Interviewer: We open on an 88-residue minibinder and its target, a bacterial TIGR03619 family F420-dependent LLM class oxidoreductase.
Target sequence: MTKTKIGITMMVADFAMEPSELAREIEARGFESFWVPEHSNIPVSRETPWPGSLTGEPLPEEYSHLHDAFVVLAMAAAVTTKLRLGASVLLPAQRDAIWTSKQISSLDFLSKGRLEIGVGVGWNREELASHGTAFPDRWQRTRETVEAMRELWANEVGSYSGKFVNIAPTWQWPKPAQPSGPPIHLGGGTGPRLLGEVAQWADGWLPISARPSLASRLVLLREACERAGRDYNRMKISVFGANTTADGLSNLFEEGITRAVLTLPPAKRDVILPLLDEWAATKDQVLARVG
Starting binder: GMTEEEKEELLEMLREALEAAREERKENPTEDTEDAEMYLEWIIKQIENGTDDDKDVLYHVKEYLIMRGDTSENFKALKAFAAALYAQ

The two are predicted to dock like this:
Amino acid sequence: MTKTKIGITMMVADFAMEPSELAREIEARGFESFWVPEHSNIPVSRETPWPGSLTGEPLPEEYSHLHDAFVVLAMAAAVTTKLRLGASVLLPAQRDAIWTSKQISSLDFLSKGRLEIGVGVGWNREELASHGTAFPDRWQRTRETVEAMRELWANEVGSYSGKFVNIAPTWQWPKPAQPSGPPIHLGGGTGPRLLGEVAQWADGWLPISARPSLASRLVLLREACERAGRDYNRMKISVFGANTTADGLSNLFEEGITRAVLTLPPAKRDVILPLLDEWAATKDQVLARVG
Amino acid sequence: GMTEEEKEELLEMLREALEAAREERKENPTEDTEDAEMYLEWIIKQIENGTDDDKDVLYHVKEYLIMRGDTSENFKALKAFAAALYAQ
Repeated sequence: MTKTKIGITMMVADFAMEPSELAREIEARGFESFWVPEHSNIPVSRETPWPGSLTGEPLPEEYSHLHDAFVVLAMAAAVTTKLRLGASVLLPAQRDAIWTSKQISSLDFLSKGRLEIGVGVGWNREELASHGTAFPDRWQRTRETVEAMRELWANEVGSYSGKFVNIAPTWQWPKPAQPSGPPIHLGGGTGPRLLGEVAQWADGWLPISARPSLASRLVLLREACERAGRDYNRMKISVFGANTTADGLSNLFEEGITRAVLTLPPAKRDVILPLLDEWAATKDQVLARVG
Repeated sequence: GMTEEEKEELLEMLREALEAAREERKENPTEDTEDAEMYLEWIIKQIENGTDDDKDVLYHVKEYLIMRGDTSENFKALKAFAAALYAQ
């Protein structure tokens, strides 16, 4: 069983390479997974700083141009057979639990169990507000939505009663192809609250590699898992924005991560395909080293 | 990296923010106010113990500040100071 998994992500903007063609090219080169982000809208009057900026850099143009994540993943599923398909990240706190559950279960069923779901609590106050979610409620709304979806997937008749999500007894089919539903990962931070939440209820964690070193964070996650009575060795750790060099990737896997996800620029085919060819060769080097 | 003087100034600002966060949580106990207190305590501990490098510490301060969105003068001062240190 291979522990080393290398996938691809792109901000799938409407001016970038067509994402179903991209998914096919990713699979053809032996990458393990393809991941796409979610933003429903970018409010024009945004006071919330972009998390990728430390010195006031503006939000990149592609953020307001993203295709819908489920539309892209469905098109990708139709043209691939083994590629795992993921969102990184969905924003459950700004979504309806019943509809989101139906989208996820249908896609997992139709893709024959290839779906992975990264969720985040949301950083953009104005985007959350567009959907009626007050920023302080984002943690509980995320938990309740995930719990509610798992109830709908696990039971012939599902129900849920929480502060924000309430579902009277109901039927919902199809059920996911994966026995307990797709894996649900939590991302959008590196702090102790987030790692505690990962340890309590998530199947994995989605750190971003741009900064900082993951070593001390992995120790904190292991400690959080121990406190929660969860087996750290079953925790999936998928690093996004991973270093694209063979040495950088090898070092990450030696630290014990499950998956590295390489970030393509939101560009056209003539830029994308050479990068995929280069990274496929790097992937083969890393697999030979790490084994 | 940060000089010892810069590190000590950052700690002073963070400790002031922590006391404010503790008082806010006492008056309005929510998951958000709990998160703010917990994260500040953790960041301060990383600086005091020297367990993360300076850029990693500053990344965490940035993440905390984005989560808070506070408009007070003390918060703005911390934001400006941390941004300047990170840009070095």
How does the binder sit?

Designer: Mostly through helices 2 and 3. On helix 2, the binder's Glu31 forms salt bridges with the target's Arg143 and Arg193, Asp32 pairs with Arg138, and Met38, Tyr39 and Trp42 lie against Pro192. On helix 3, the binder's Asp56 pairs with the target's Arg211, Tyr59 covers Arg211 and Pro212, and Ile66 rests on Pro49 and Pro51. Tyr86, on helix 4, reaches Leu54. All of this, poses and binding outcomes alike, is computed; none of it has been measured.

Interviewer: The first mutant is p.Tyr59Trp plus p.Ala83Lys. Tyr59 packs against the target's Arg211 and Pro212, while Ala83 only grazes Leu54 and Thr55. Would you expect binding to rise or fall?

Designer: Rise, most likely, so this mutant becomes the baseline. Trp59 keeps both contacts and adds the target's Leu54; Lys83 just brushes Thr55. The larger aromatic ring plausibly helps by covering more surface, though the two substitutions aren't separated.

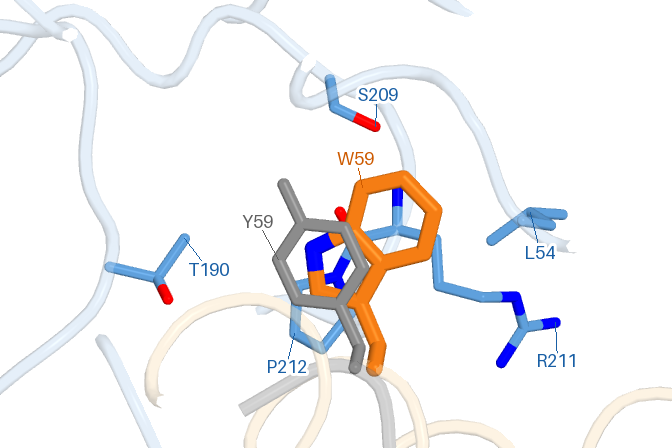
Close-up of p.Tyr59Trp, with the old side chain gray, the new one orange, and the target's Leu54, Thr190, Ser209, Arg211 and Pro212 blue. Here and below, any dashes link polar atoms that lie close in one sampled model; only those that persist from model to model count as bonds in the text.

Interviewer: Next, p.Tyr39Arg plus p.Asp56Glu. Tyr39 packs on the target's Gly191 and Pro192 and hydrogen-bonds Thr190. Asp56 pairs with Arg211, packs on Pro212 and hydrogen-bonds Ser213. Would this mutant be expected to hold the target as well?

Designer: Yes, about as well by prediction, but no better, so the baseline stays. Arg39 has only light contact with Gly191 and Pro192, and Glu56 keeps just its packing on Ser213. Elsewhere, the binder's Glu31 loses its links to Arg193, while Asp32 gains a hydrogen bond to Trp139 and Glu34 packs on Arg193. Those gains may offset the losses.

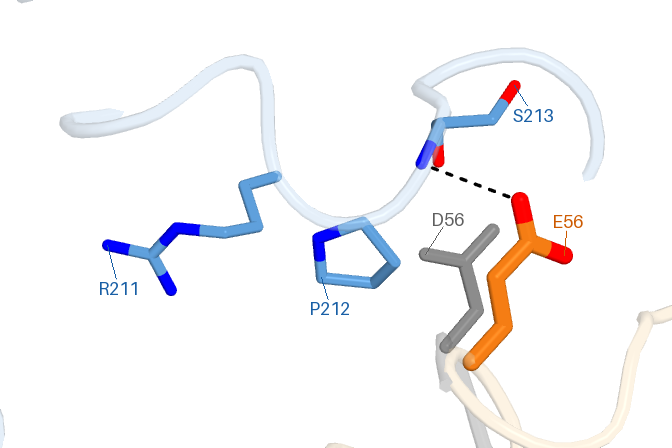
Close-up of p.Asp56Glu beside the target's Arg211, Pro212 and Ser213.

Interviewer: Now p.Glu31Leu, p.Tyr39Ile and p.Asp52Glu together. Glu31 bridges the target's Arg143 and Arg193 and also touches Trp139 and Gln140. Tyr39 is as before, and Asp52 hydrogen-bonds Ser216. What is the expected outcome?

Designer: Probably much diminished binding; the baseline is kept. Leu31 and Ile39 make only faint contacts, though Glu52 retains the bond to Ser216. An uncharged leucine can't form salt bridges with the target's arginines, which is a likely part of the loss.

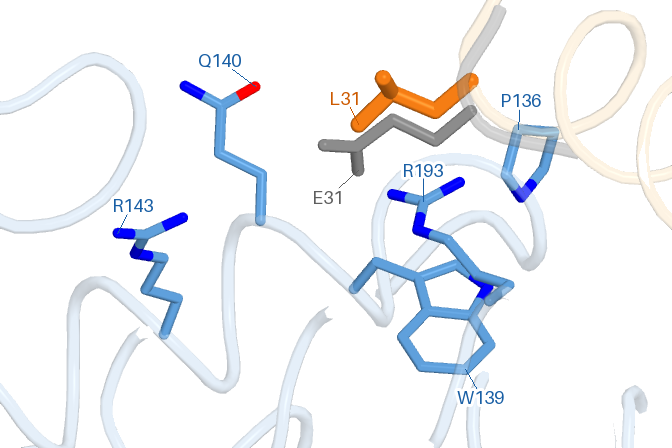
Close-up of p.Glu31Leu near the target's Pro136, Trp139, Gln140, Arg143 and Arg193.

Interviewer: Take p.Asp35His plus p.Lys83Glu. Asp35 packs on the target's Arg193, and Lys83 brushes Thr55. Better, worse or tie?

Designer: Worse, and by a wide predicted margin, so the baseline holds. His35 still packs on Arg193 and Glu83 now packs on Thr55, but the binder's Met38 loses Pro192 and Arg193, and Tyr39 loses its bond to Thr190. Removing a negative charge beside Arg193 may contribute.

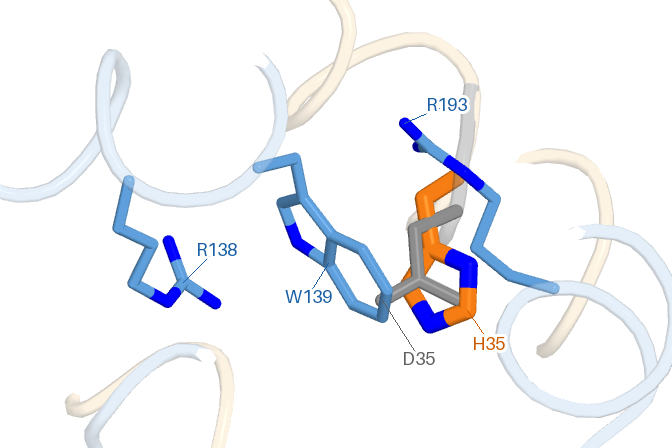
Close-up of p.Asp35His with the target's Arg138, Trp139 and Arg193.

Interviewer: Suppose p.Glu34Lys, p.Tyr39Pro and p.Asp56Asn were introduced. Glu34 lightly touches the target's Arg193; Tyr39 reaches Thr190, Gly191 and Pro192; Asp56 holds Arg211, Pro212 and Ser213. What would you expect to happen to binding?

Designer: It would probably weaken severely, leaving the baseline in place. The model settles on no trustworthy placement, so no new contacts can be read. Proline tends to disrupt a helix, and position 39 lies in helix 2, so that is one plausible cause among three substitutions.

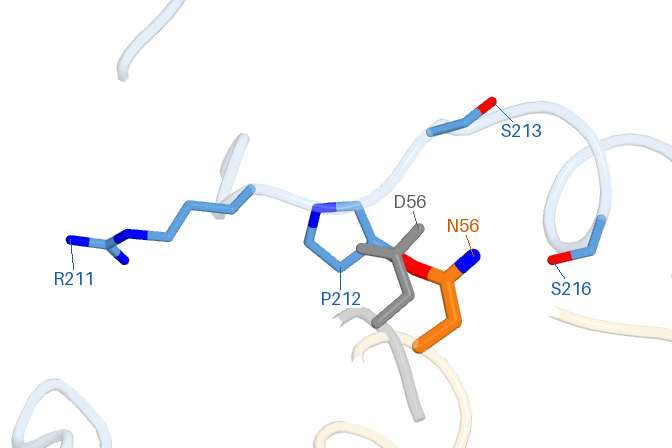
Close-up of p.Asp56Asn and the target's Arg211, Pro212, Ser213 and Ser216.

Interviewer: How about p.Glu31Thr, p.Glu34Asp and p.Met67Tyr? Glu31 carries the salt bridges to the target's Arg143 and Arg193, Glu34 touches Arg193 lightly, and Met67 packs on Trp123, with its backbone bonded to Arg125. How is this mutant predicted to bind compared with the baseline?

Designer: Far more weakly, by prediction, and it isn't carried forward. Thr31 keeps only packing on Trp139, and Asp34 has no lasting contact. Tyr67 preserves both of Met67's interactions, while the binder's Tyr39 loses Thr190. The missing charge at position 31 is a reasonable suspect.

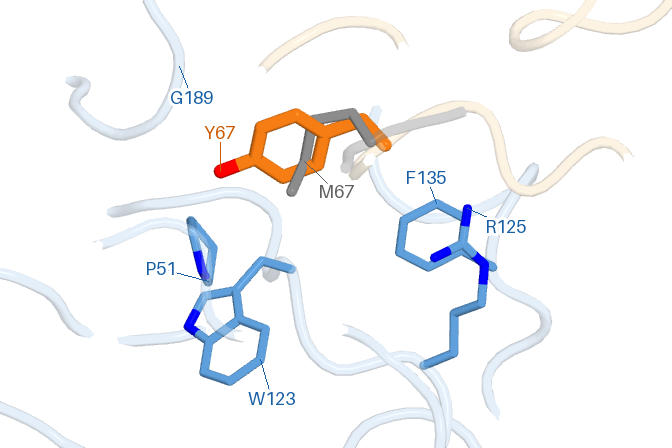
Close-up of p.Met67Tyr facing the target's Pro51, Trp123, Arg125, Phe135 and Gly189.

Interviewer: Relative to the baseline, would p.Asp52Leu, p.Asp56Ala and p.Tyr86Phe be expected to raise or lower binding? Asp52 bonds to the target's Ser216, Asp56 holds Arg211, Pro212 and Ser213, and Tyr86 packs on Leu54.

Designer: They would be expected to lower it, and by a lot. The baseline is unchanged. The predicted placement is too uncertain to give contacts. Two acidic side chains disappear, and neither leucine nor alanine can replace their polar interactions, but the shares of blame are unknown.

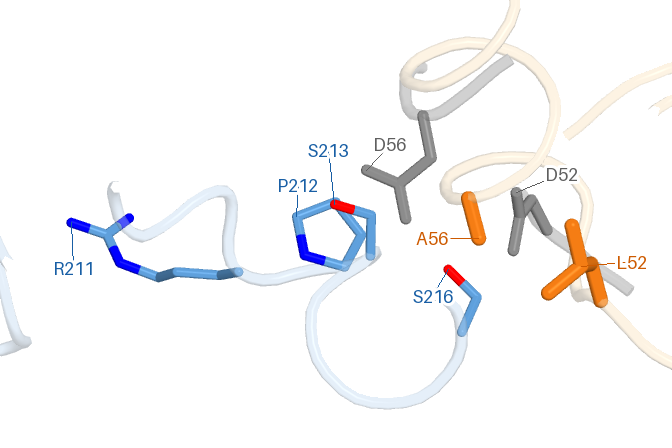
Close-up of p.Asp56Ala and p.Asp52Leu around the target's Arg211, Pro212, Ser213 and Ser216.

Interviewer: Then p.Asp32Ile, p.Asp56Leu and p.Met67Tyr. Asp32 pairs with the target's Arg138 and packs on Pro136, Asp56 pairs with Arg211, and Met67 sits on Trp123. Is this mutant predicted to hold on as well?

Designer: No, the prediction is a much poorer hold, and the baseline remains. Again there is no reliable pose. Isoleucine and leucine take away two negative charges that face target arginines, which may explain part of it.

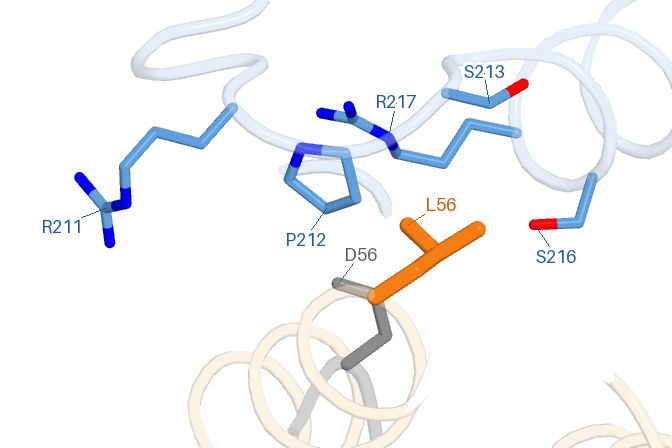
Close-up of p.Asp56Leu with the target's Arg211, Pro212, Ser213, Ser216 and Arg217.

Interviewer: What is the expected outcome of p.Glu31Arg, p.Asp56Asn and p.Ile66Met? Glu31 and Asp56 hold the target's arginines as described, and Ile66 packs on Pro49 and Pro51.

Designer: Probably greatly diminished binding, so we stay with the baseline. No dependable arrangement emerges. Arg31 would put a positive charge where the target already presents Arg143 and Arg193, so repulsion is a likely contributor.

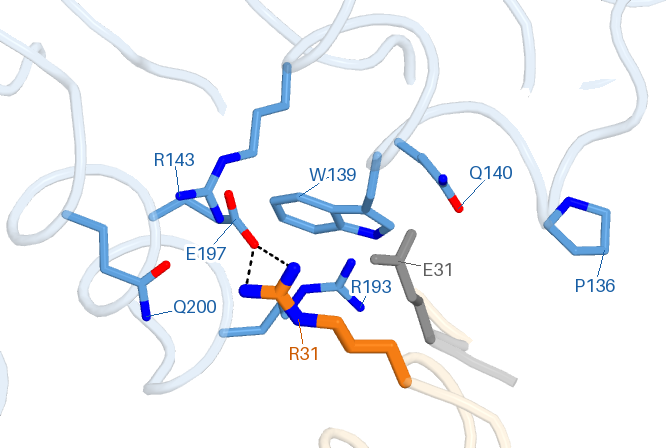
Close-up of p.Glu31Arg near the target's Pro136, Trp139, Gln140, Arg143, Arg193, Glu197 and Gln200.

Interviewer: Tag p.Asp56Lys plus p.Glu63Arg: better, worse or tie? Asp56 pairs with the target's Arg211, and Glu63 lightly touches Gly189 and Thr190.

Designer: Worse, by a large predicted margin; the baseline stands. The interface can't be placed with confidence. Lys56 swaps an attractive charge for one that would repel Arg211, though Arg63 may also do harm.

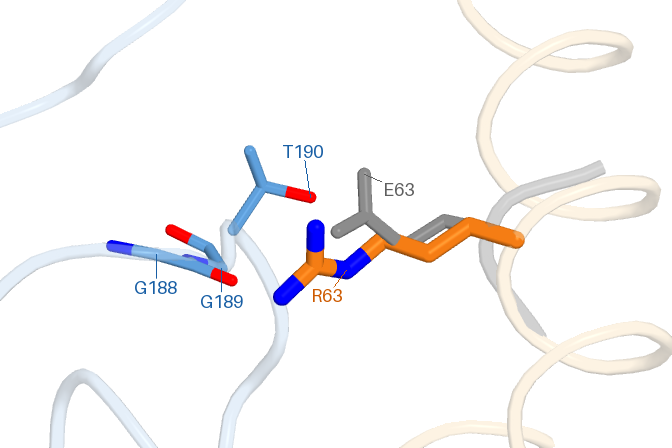
Close-up of p.Glu63Arg, laid onto the baseline's pose, with the target's Gly188, Gly189 and Thr190.

Interviewer: Suppose p.Asp35Leu and p.Asp56Tyr were introduced. Asp35 packs on the target's Arg193; Asp56 engages Arg211, Pro212 and Ser213. What would you expect?

Designer: Binding would probably weaken greatly, and the baseline carries on. The model offers no firm pose. Both replacements are uncharged, so the binder loses two acids close to target arginines, a plausible cause.

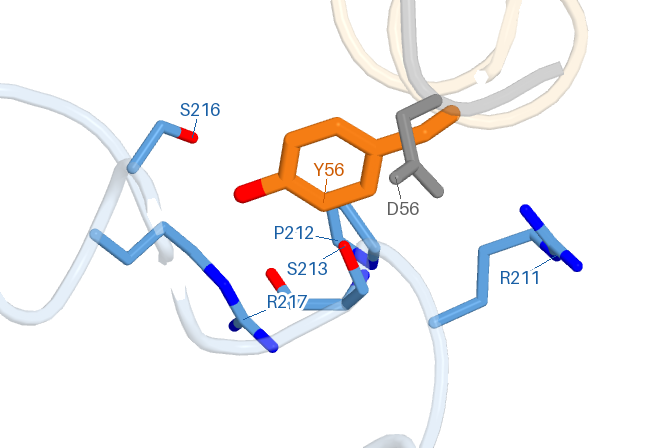
Close-up of p.Asp56Tyr, laid onto the baseline's pose, with the target's Arg211, Pro212, Ser213, Ser216 and Arg217.

Interviewer: Describe p.Ala20Glu, p.Lys62Leu and p.Tyr86Lys. Ala20 has no target contact, Lys62 hydrogen-bonds the backbone of the target's Pro51 and packs on Leu54, and Tyr86 also packs on Leu54.

Designer: This mutant is predicted to bind about as the baseline does, so it isn't adopted. Leu62 merely grazes Leu54, and neither Glu20 nor Lys86 has a lasting contact. The pose shifts: the binder's Glu31 loses Arg193, while Asp32 gains Trp139, Glu34 packs on Arg193 and Tyr39 bonds to Arg217. These new contacts may compensate.

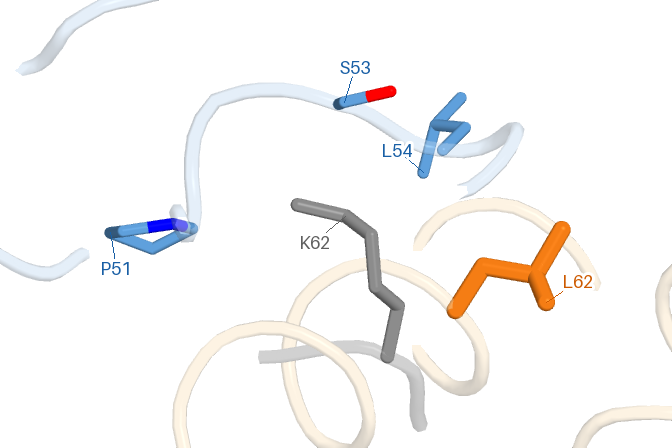
Close-up of p.Lys62Leu beside the target's Pro51, Ser53 and Leu54.

Interviewer: Would p.His60Ser plus p.Ile66Val be expected to raise or lower binding? His60 packs on the target's Pro212 and Arg217. Ile66 packs on Pro49 and Pro51, and its backbone bonds to Arg125.

Designer: Raise it, most likely, and this mutant is the new baseline. Ser60 hydrogen-bonds Arg217, and Val66 keeps Pro51 alone. The binder's Tyr39 also bonds to Arg217 and Glu34 packs on Arg193, though Lys55 loses Arg211 and Asp32 loses Pro136. The added polar contacts with Arg217 may help; the substitutions can't be credited separately.

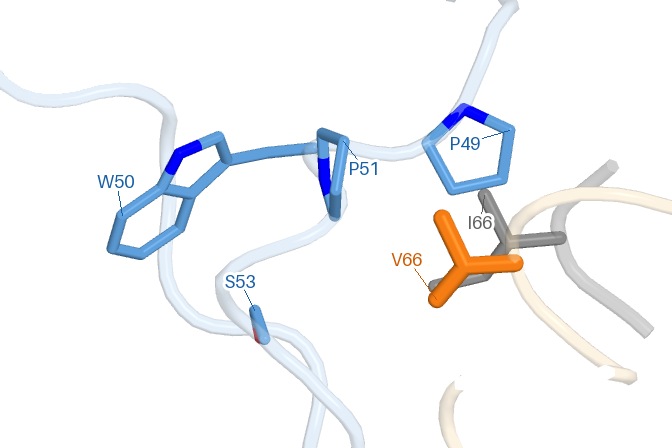
Close-up of p.Ile66Val and the target's Pro49, Trp50, Pro51 and Ser53.

Interviewer: Now p.Asp70His, p.Phe75Leu and p.Lys79Asn, none of whose original residues touches the target. Is the mutant predicted to hold on as well as before?

Designer: Yes, and better, by prediction; it takes over as the baseline. The new residues don't touch the target either. The binder's Asp56 recovers contacts with Pro212 and Ser213, while Glu34 and Met38 stop packing on Arg193. The contacts don't explain how such distant substitutions bring this about.

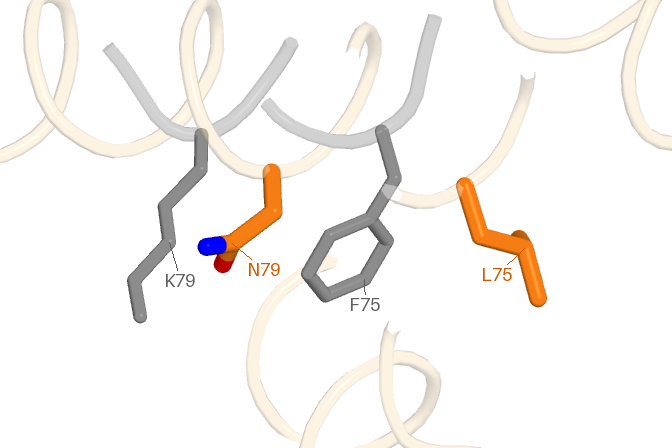
Close-up of p.Lys79Asn and p.Phe75Leu, with no target residue near enough to be drawn.

Interviewer: What should we expect from p.Glu31Tyr, p.Asp56Tyr and p.Trp59Phe? Glu31 bridges the target's Arg143 and Arg193, Asp56 bonds to Ser213, and Trp59 spans Gly52 to Leu54 plus Arg211 and Pro212.

Designer: Probably far weaker binding, so the baseline is retained. Tyr31 still reaches Arg193 and adds Trp139 and Glu197; Tyr56 meets Arg211, Pro212 and Arg217. Phe59, however, keeps only Arg211. New contacts are plentiful, but losing the salt bridges and the broad tryptophan contact may outweigh them.

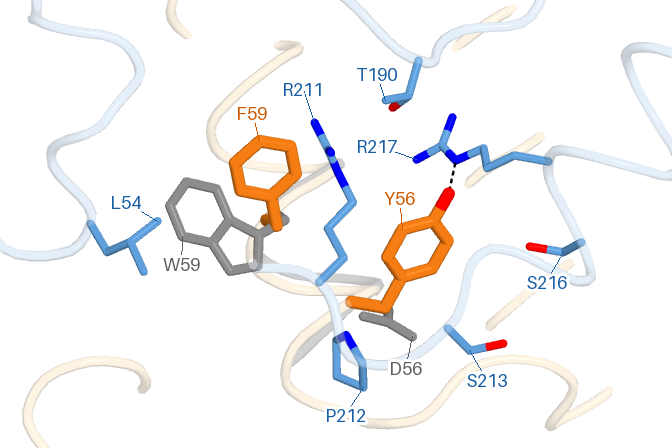
Close-up of p.Trp59Phe and p.Asp56Tyr among the target's Leu54, Thr190, Arg211, Pro212, Ser213, Ser216 and Arg217.

Interviewer: Better, worse or tie for p.Glu31Gln plus p.Gly69Asn? Glu31 is as before, and Gly69 just touches the target's Arg125.

Designer: Worse, again by a large predicted margin, and the baseline doesn't move. Gln31 still hydrogen-bonds and packs on Arg193, and Asn69 only skims Pro49 and Arg125. The binder's Asp35 and Asp56 even gain salt bridges, to Arg193 and Arg211, but Glu63 loses Gly189 and Thr190. Glutamine is close to glutamate in size but neutral, so the lost charge is a likely factor.

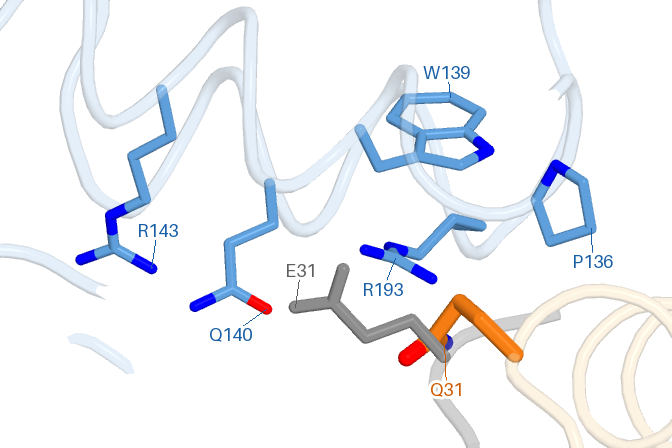
Close-up of p.Glu31Gln with the target's Pro136, Trp139, Gln140, Arg143 and Arg193.

Interviewer: Suppose p.Tyr39Ser and p.Arg68His go in. Tyr39 packs on the target's Gly191 and Pro192 and bonds to Arg217; Arg68 has no steady contact. What would you expect to happen to binding?

Designer: Probably little change, so the baseline stays. Ser39 barely meets Pro192, and His68 contacts nothing steadily. The pose shifts: the binder's Glu34 and Met38 pack on Arg193 and Asp35 on Trp139, while Asp56 loses Ser213. The small serine gives up contact, which the shift may repay.

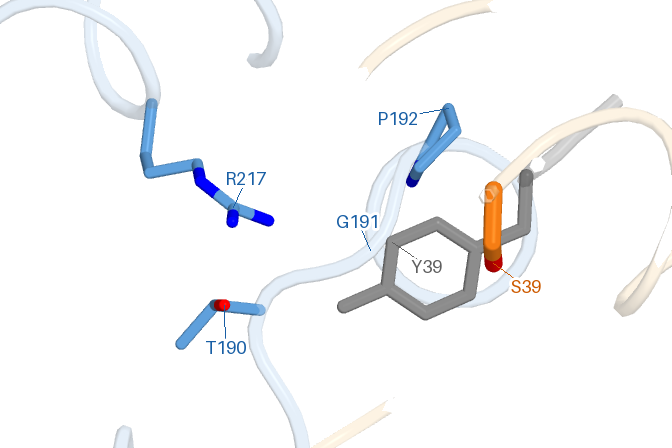
Close-up of p.Tyr39Ser near the target's Thr190, Gly191, Pro192 and Arg217.

Interviewer: Which design ends up with the best prediction?

Designer: The one combining p.Tyr59Trp, p.Ala83Lys, p.His60Ser, p.Ile66Val, p.Asp70His, p.Phe75Leu and p.Lys79Asn. It is predicted to bind far better than the starting design.
Best binder: GMTEEEKEELLEMLREALEAAREERKENPTEDTEDAEMYLEWIIKQIENGTDDDKDVLWSVKEYLVMRGHTSENLKALNAFAKALYAQ

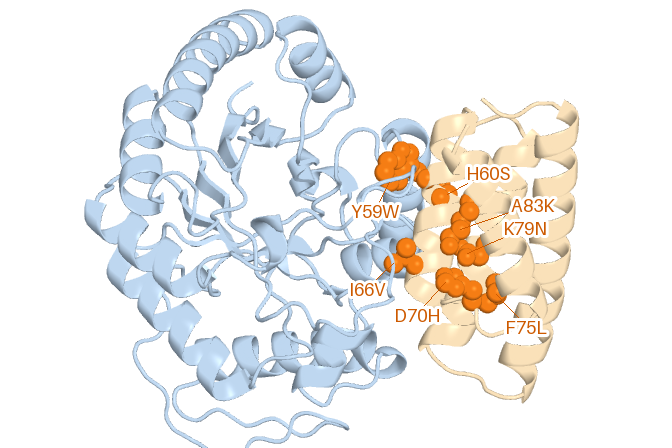
The whole complex, target pale blue and binder pale orange, with side chains that differ from the start shown as orange spheres.

Interviewer: So what does this target want from a binder?

Designer: The predictions favor acids facing its arginines. Glutamate at position 31 is the clearest case: leucine, threonine, arginine, tyrosine and glutamine all appear in mutants predicted to be much weaker, though always with other substitutions. Aspartate suits position 56. Glutamate appears there in a tie, whereas asparagine, alanine, leucine, lysine and tyrosine appear only in large predicted losses. Aspartate at 35 also looks worth keeping.

Position 59 favors a broad aromatic, with tryptophan the best supported. Serine at 60 and valine at 66 arrive together in a predicted improvement, so their separate value is open. Position 39 seems fairly forgiving, since arginine and serine both appear in ties, but proline within that helix is a risk. Lys62 and Tyr86 may be replaceable, as leucine and lysine there come within a tie. Met38 and Trp42 supply nonpolar contact around the target's Pro192, but neither is tested.

Above all, the predictions favor avoiding positive or merely neutral side chains where Glu31 and Asp56 meet the target. And leave room for surprises: the changes at 70, 75 and 79 accompany a predicted gain without touching the target at all.